Designing a minibinder against an ABM domain-containing protein

This site poses a problem of mixed chemistry. Nonpolar side chains on the target's helices and strands lie among charged groups and exposed backbone, so a binder must cover greasy surface without stranding polar atoms. All structures and effects described here come from a prediction model, and real binding may differ.

Target sequence: MSVVRIVRFKADPADTEEMLVRRAAMVDVVRAKVPGLVEARLSRLEDGTWMDQWHYRTPEDAAAAVADADRHPEVRAAFALVTDPVGEMAEIVDVR

Starting binder sequence: SREARRERREARREARELRREYRELYRETREARRELGLEGDRELRDAYIDIQFNLNIAVPLLERTGDPDELERYEARLEEFRAIHERRVAAGR

Co-folded model of the target and the binder:
């Protein structure tokens, strides 16, 4: 059963280019650690809030991705440009 | 097994308590950074980022999974963050 971790956050608009560079490095590290990371999709909401959706093949993959994440410099570097992250997990019920 | 299920239930309860402790430290560290002008203190900033990640992403997952080994690890990390907070705040006063 596949799942998605949804993280909403704010960031300084002036940091957008750097945030995307750091995010790419973080995605690469997590995908290397957890091959079950299918997709990491970043969207911007109308109010400027960012919404990041990380699709994993299984709940176990999602858990593995978080394990020790706070010790990876790439993760901290990306989150350094982020404020007020709010996360939730959802089951993916249908994809077409 | 029945024993493993019991351990998970207890770990989930403890994880909810741990989340409250992380939230308290998060608020204290945010306030101290603003009041003392320590937003540029690298060690405190790094801890603040990690506290925020654990509060909002890692510990909520632990509340659902109930893994006792992960609970112990995040409890130890919280104590590390408390020590950093106290040391850097004291140095900034």
């Amino acid at each position: 059963m596949s799942v998605v971790r949804i993280v909403r956050f704010k960031a300084d608009p002036a940091d957008t280019e750097e945030m995307l560079v750091r995010r790419a490095a973080m995605v690469d590290v997590v995908r290397a650690k957890v091959p079950g990371l299918v997709e990491a999709r970043l969207s911007r909401l109308e109010d400027g809030t960012w919404m990041d959706q990380w699709h994993y093949r299984t709940p176990e993959d999602a858990a593995a991705a978080v394990a020790d994440a706070d010790r990876h410099p790439e993760v901290r570097a990306a989150f350094a440009l982020v404020t007020d992250p709010v996360g939730e997990m959802a089951e993916i019920v249908d994809v077409r | 097994s029945r024993e493993a299920r019991r351990e998970r239930r207890e770990a989930r309860r403890e994880a909810r308590e741990l989340r409250r402790e992380y939230r308290e430290l998060y608020r204290e560290t945010r306030e101290a950074r603003r009041e003392l002008g320590l937003e540029g203190d690298r060690e405190l900033r790094d801890a603040y980022i990690d506290i925020q990640f654990n509060l909002n992403i890692a510990v909520p997952l632990l509340e659902r999974t109930g893994d006792p080994d992960e609970l112990e690890r995040y409890e130890a990390r919280l104590e590390e963050f408390r020590a950093i907070h106290e040391r850097r705040v004291a140095a900034g006063r």

Every mutation is made in the binder, on the current lead, which is the best design so far.

Problem: If Q52A and R64F were made together, would predicted binding suffer?

Solution: No, it would improve. Both lie in binder helix 2. R64 only grazes target M89, whereas F64 covers target M1, V3, M89, A90 and E91, a largely nonpolar patch suited to a ring. Position 52 trades target P85 for F79. Credit cannot be divided here, and both mutations enter the current lead.

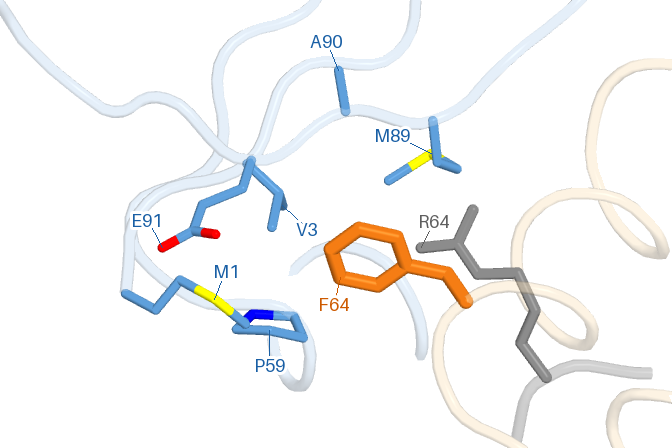
R64F with target M1, V3 and M89, showing the old side chain in gray, the new in orange and target residues in blue. Here and below, any dashes link polar atoms that lie close in one sampled model; the discussion ignores those that don't recur across predictions.

Problem: Suppose L61A is introduced. What happens to predicted binding?

Solution: It decreases. Binder L61, in helix 2, nestles against target A62, A63, V66 and M89. Alanine hardly reaches them, probably leaving nonpolar space unfilled. L61 stays.

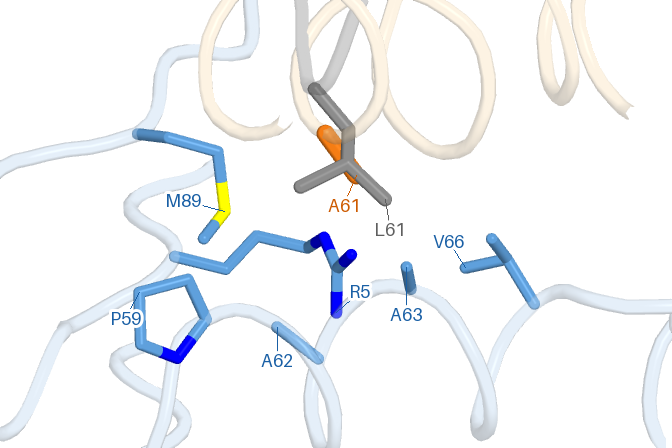
L61A with target A62, A63, V66 and M89.

Problem: Is predicted binding lower or higher after F64K?

Solution: Much lower. Lysine keeps no stable contact with the target patch that the ring covers, presumably because its charged tip prefers water. F64 stays.

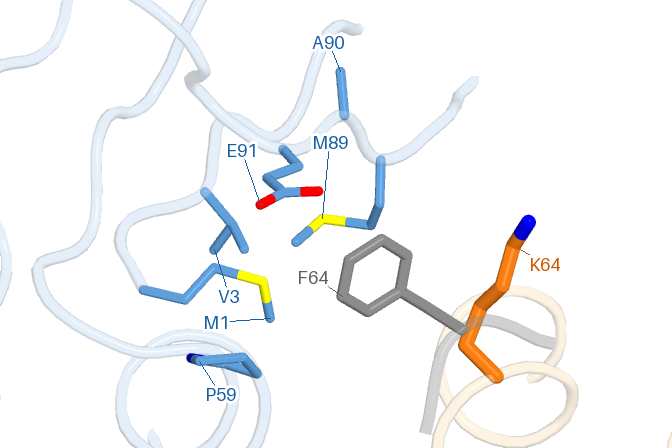
F64K with target M1, V3, M89 and E91.

Problem: In what direction, if any, would R30L with F64M move predicted binding?

Solution: It stays about level. Binder helix 1 loses the salt bridge from R30 to target D84, while M64 still lies against target V3, M89 and A90. A flexible nonpolar chain seems an adequate substitute for the ring, although the two effects could offset each other. Neither mutation is kept.

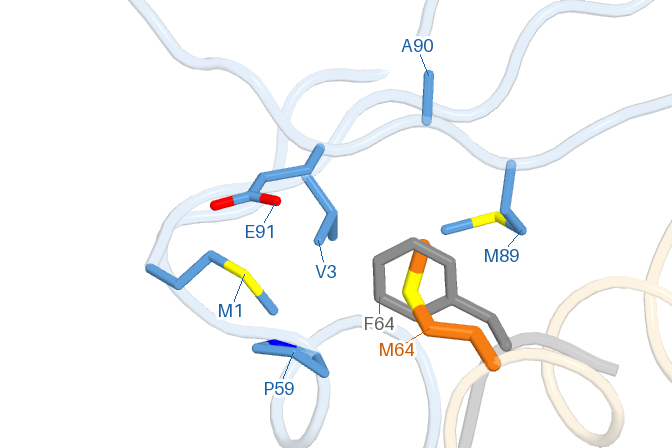
F64M with target V3, M89 and A90.

Problem: Does predicted binding survive L61F intact?

Solution: No, it weakens. The ring reaches target P59 but loses V66, and binder R19 and R30 lose their polar links to target G87 and D84. Phenylalanine may be too bulky to sit as leucine does, and it is dropped.

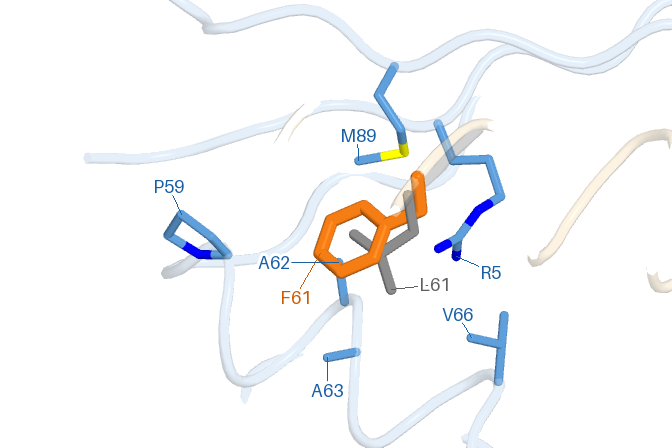
L61F with target P59, A62, A63 and V66.

Problem: Could A52E weaken the modelled interaction?

Solution: Yes, it likely does. Binder A52 touches target F79, whereas glutamate lies against target P85, and the links from binder R19 and R30 disappear. A carboxylate is plausibly unwelcome beside these nonpolar residues and the acidic target D84. A52 stays.

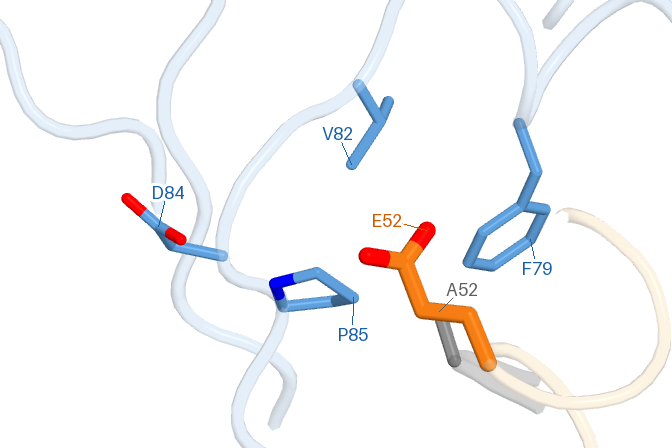
A52E with target F79, D84 and P85.

Problem: If F64P were made, would predicted binding suffer?

Solution: Yes, severely. Proline makes no lasting contact with the target patch around V3 and M89, and binder N56 and I57 lose hydrogen bonds to target G87 and R5. Lacking a backbone NH, proline may also distort helix 2. It is dropped.

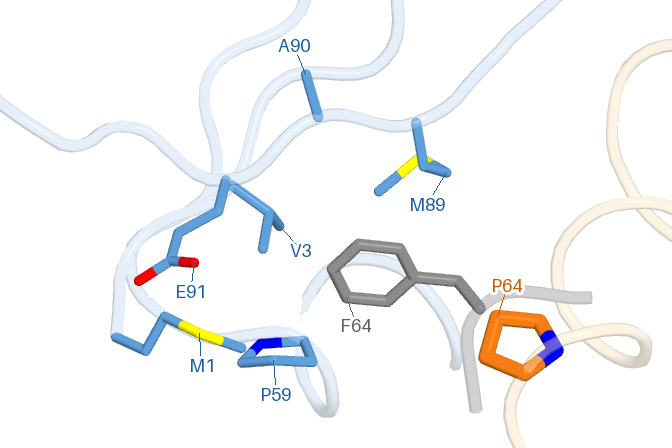
F64P with target V3, M89 and A90.

Problem: Suppose N56F and L61Y are introduced together. What happens to predicted binding?

Solution: It falls sharply. Binder N56, in helix 2, hydrogen-bonds to the backbone of target P85 and G87. F56 gives that up to touch target V7, F79, V82 and P85. Y61 bonds to the backbone of target P59 but loses V66. Either ring could be crowding the interface, and neither is kept.

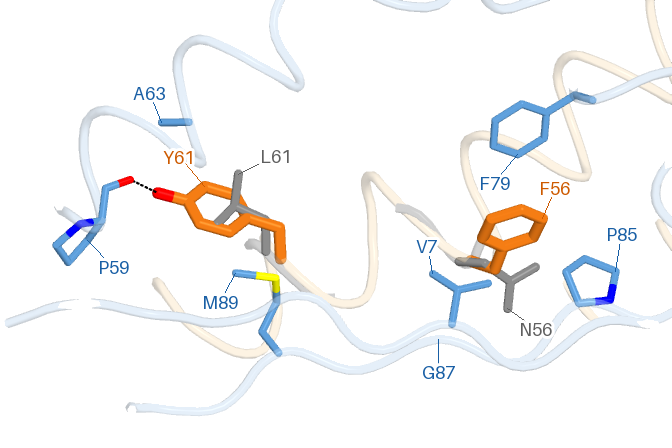
N56F and L61Y with target V7, P59, F79 and P85.

Problem: Is predicted binding lower or higher after L61I?

Solution: Neither; it is essentially the same. Isoleucine meets target A62, A63, V66 and M89 just as leucine does. Given the alanine and phenylalanine results, this position appears to favor a medium aliphatic chain. The current lead keeps L61.

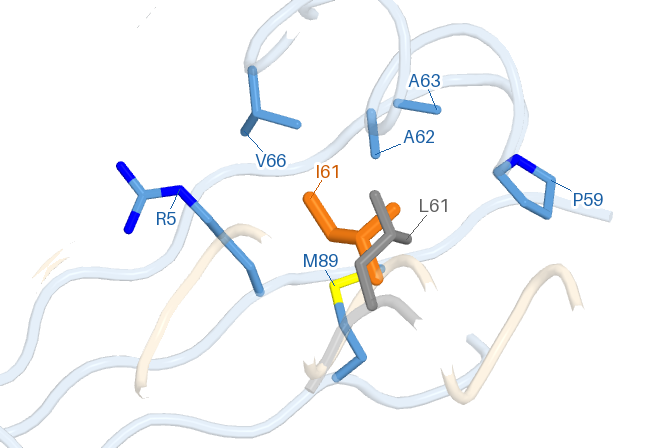
L61I with target A62, A63, V66 and M89.

Problem: In what direction, if any, would I57N move predicted binding?

Solution: It hardly moves. Binder I57, in helix 2, rests against target R5 and F79, and its backbone hydrogen-bonds to R5. Asparagine loses F79 but still touches and hydrogen-bonds to R5, so a similarly sized polar group seems acceptable beside this arginine. I57 stays.

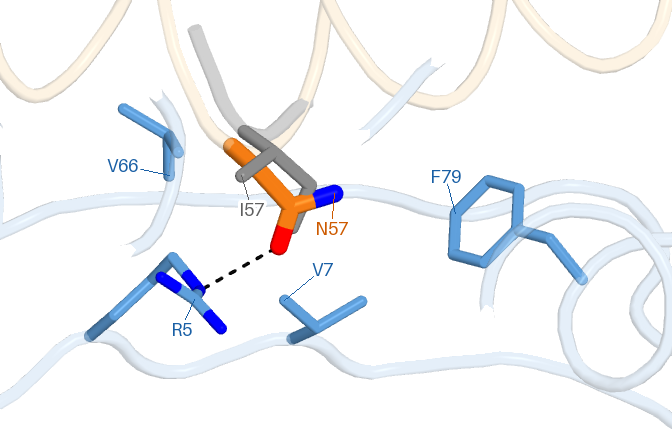
I57N with target R5 and F79.

Problem: Does predicted binding survive Y26W with P60V intact?

Solution: No, it is far weaker, and the binder cannot be placed reliably. In the current lead, Y26 in helix 1 hydrogen-bonds to the backbone of target D84, and P60 in helix 2 brushes target G87, E88 and M89. Tryptophan lacks tyrosine's hydroxyl and valine could alter the helix's shape, but the cause remains uncertain. Both are dropped.

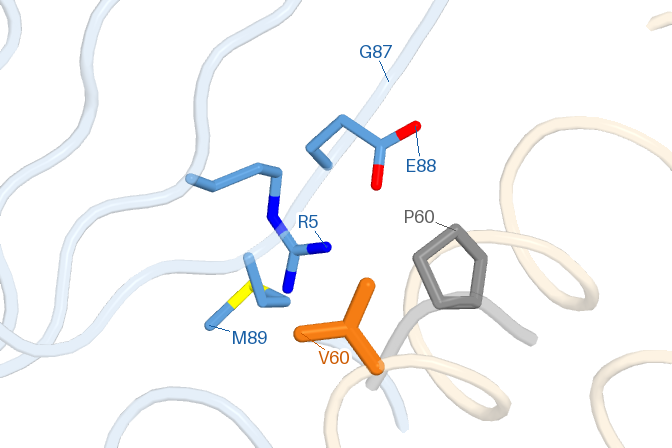
P60V laid onto the earlier design's pose, with target G87, E88 and M89.

Problem: Could N56D with L61V weaken the modelled interaction?

Solution: Yes, greatly. D56 keeps a hydrogen bond to the backbone of target G87 but loses the one to P85, and the shorter V61 no longer reaches target M89. A partly buried charge, thinner packing or both could be responsible. Neither mutation is kept.

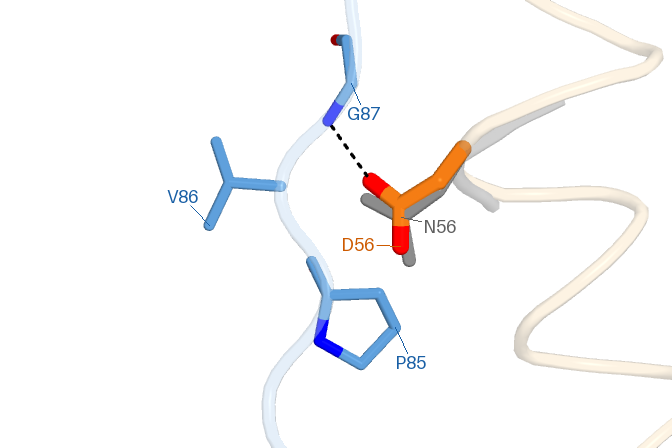
N56D with target P85, V86 and G87.

Problem: If D50Q and I57G were made together, would predicted binding suffer?

Solution: Yes, badly. Binder D50, in helix 2, forms a salt bridge with target R76, which neutral Q50 gives up as it settles against target D70. G57 loses target F79, only skims R5 and may loosen the helix. Their separate costs are unknown, and both are dropped.

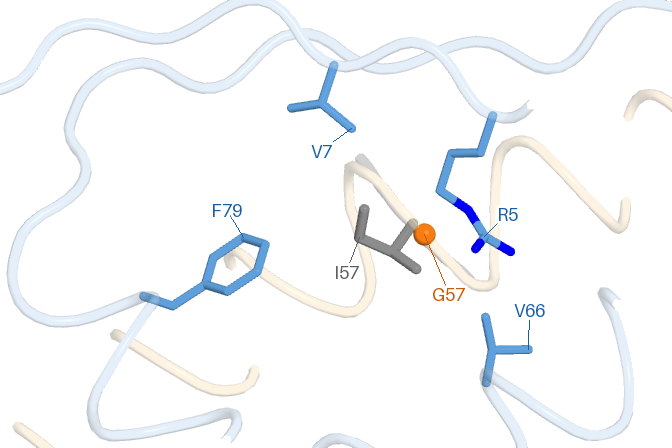
I57G with target R5, V66 and F79.

Problem: Suppose I57F is introduced. What happens to predicted binding?

Solution: It decreases steeply. The ring keeps the contacts with target R5 and F79 and adds V7, while binder L61 loses target V66. These changes do not readily explain so large a fall, though crowding would fit with the smaller asparagine being tolerated. I57 stays.

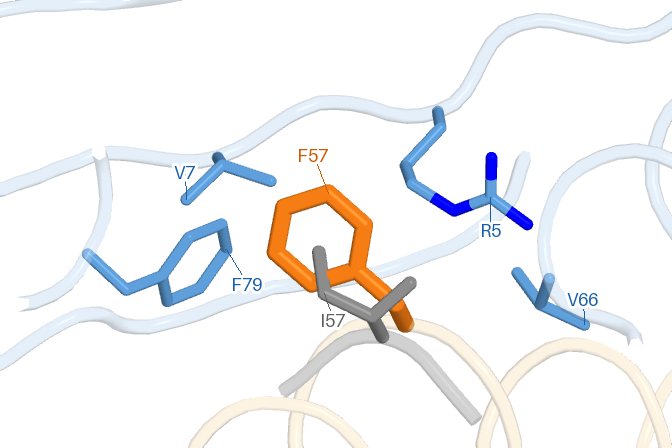
I57F with target R5, V7 and F79.

Problem: Is predicted binding lower or higher after N56V?

Solution: Higher. Valine gives up asparagine's hydrogen bonds to the backbone of target P85 and G87, stays against P85 and V86, and adds V7. Binder Y26 also comes to rest on target P85. A compact nonpolar group apparently gains more here than the hydrogen bonds provide. V56 joins the current lead.

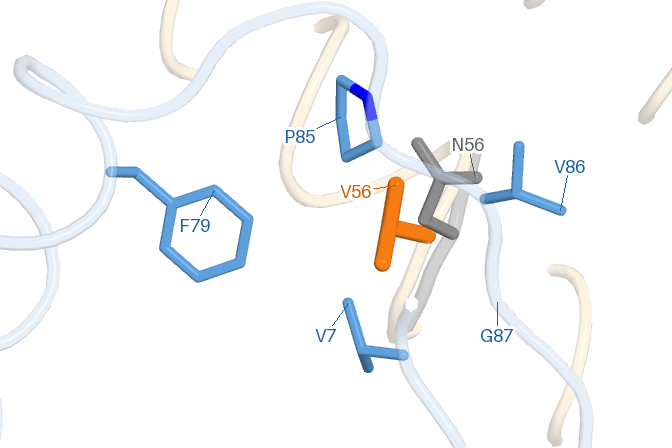
N56V with target V7, P85, V86 and G87.

Problem: In what direction, if any, would V56L move predicted binding?

Solution: Far downward. Leucine keeps target V7, P85 and V86 and adds F79, so the contacts alone do not explain the loss. The space may be too tight for a longer chain. V56 stays.

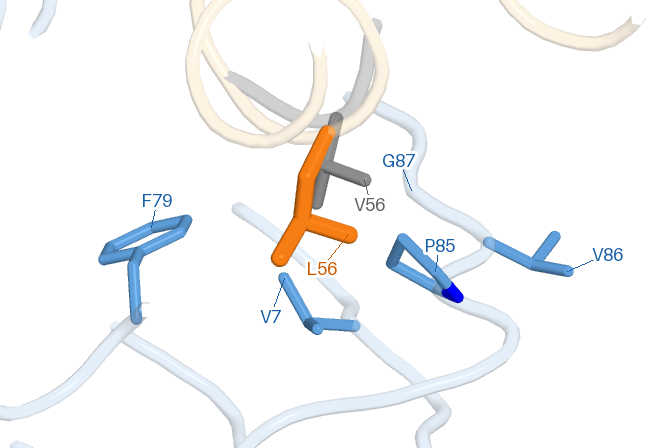
V56L with target V7, F79, P85 and V86.

Problem: Does predicted binding survive F53W with V56Y intact?

Solution: No, it weakens greatly. Binder F53, in helix 2, sits among target V66, A69, D70, V75 and F79, and tryptophan loses V66 and D70. Y56 retains only target P85, while binder R19 and Y26 lose their hydrogen bonds to the target backbone. Excess bulk at either position could be the cause, and both mutations are dropped.

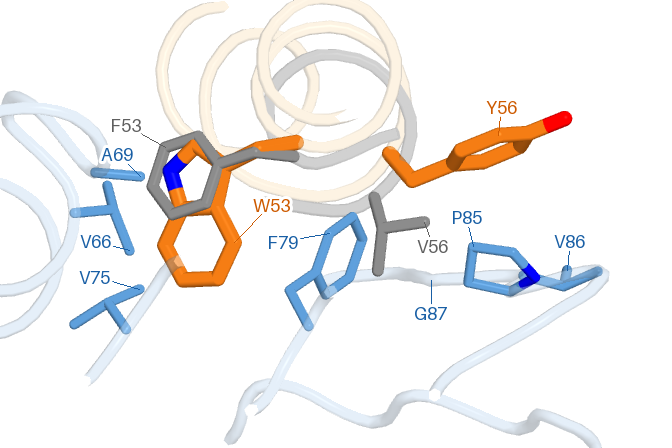
F53W and V56Y with target V66, A69, F79 and P85.

The best design overall carries Q52A, N56V and R64F. It has a confidently modelled interface and is predicted to bind far better than the starting binder.

Final binder sequence: SREARRERREARREARELRREYRELYRETREARRELGLEGDRELRDAYIDIAFNLVIAVPLLEFTGDPDELERYEARLEEFRAIHERRVAAGR

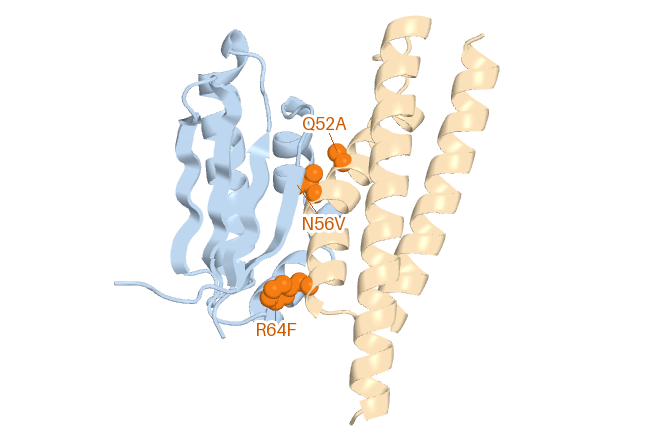
The final complex, with the target in pale blue, the binder in pale orange and the side chains that differ from the start as orange spheres.

The predictions favor a binder whose helix 2 presents nonpolar side chains of closely matched size. Position 64 needs to cover the target patch around V3 and M89, with phenylalanine or perhaps methionine. Position 61 suits leucine or isoleucine against target A62, A63, V66 and M89. Position 56 favors valine beside target V7, P85 and V86, while position 57 accepts isoleucine or asparagine beside target R5. Alanine is preferred to glutamate at 52, and F53 fills the space between target V66 and F79, though it is never varied alone.

Polar contacts surround this core. Binder R19 and Y26 bond to the backbone of target G87 and D84, binder D46 and D50 pair with target R76, and binder R30 and R77 pair with target D84 and D70, respectively. Their individual worth is untested.

The predictions argue against lysine or proline at 64, alanine or an aromatic ring at 61, phenylalanine at 57 and leucine at 56. On this target, a side chain that touches more residues is not necessarily expected to bind better.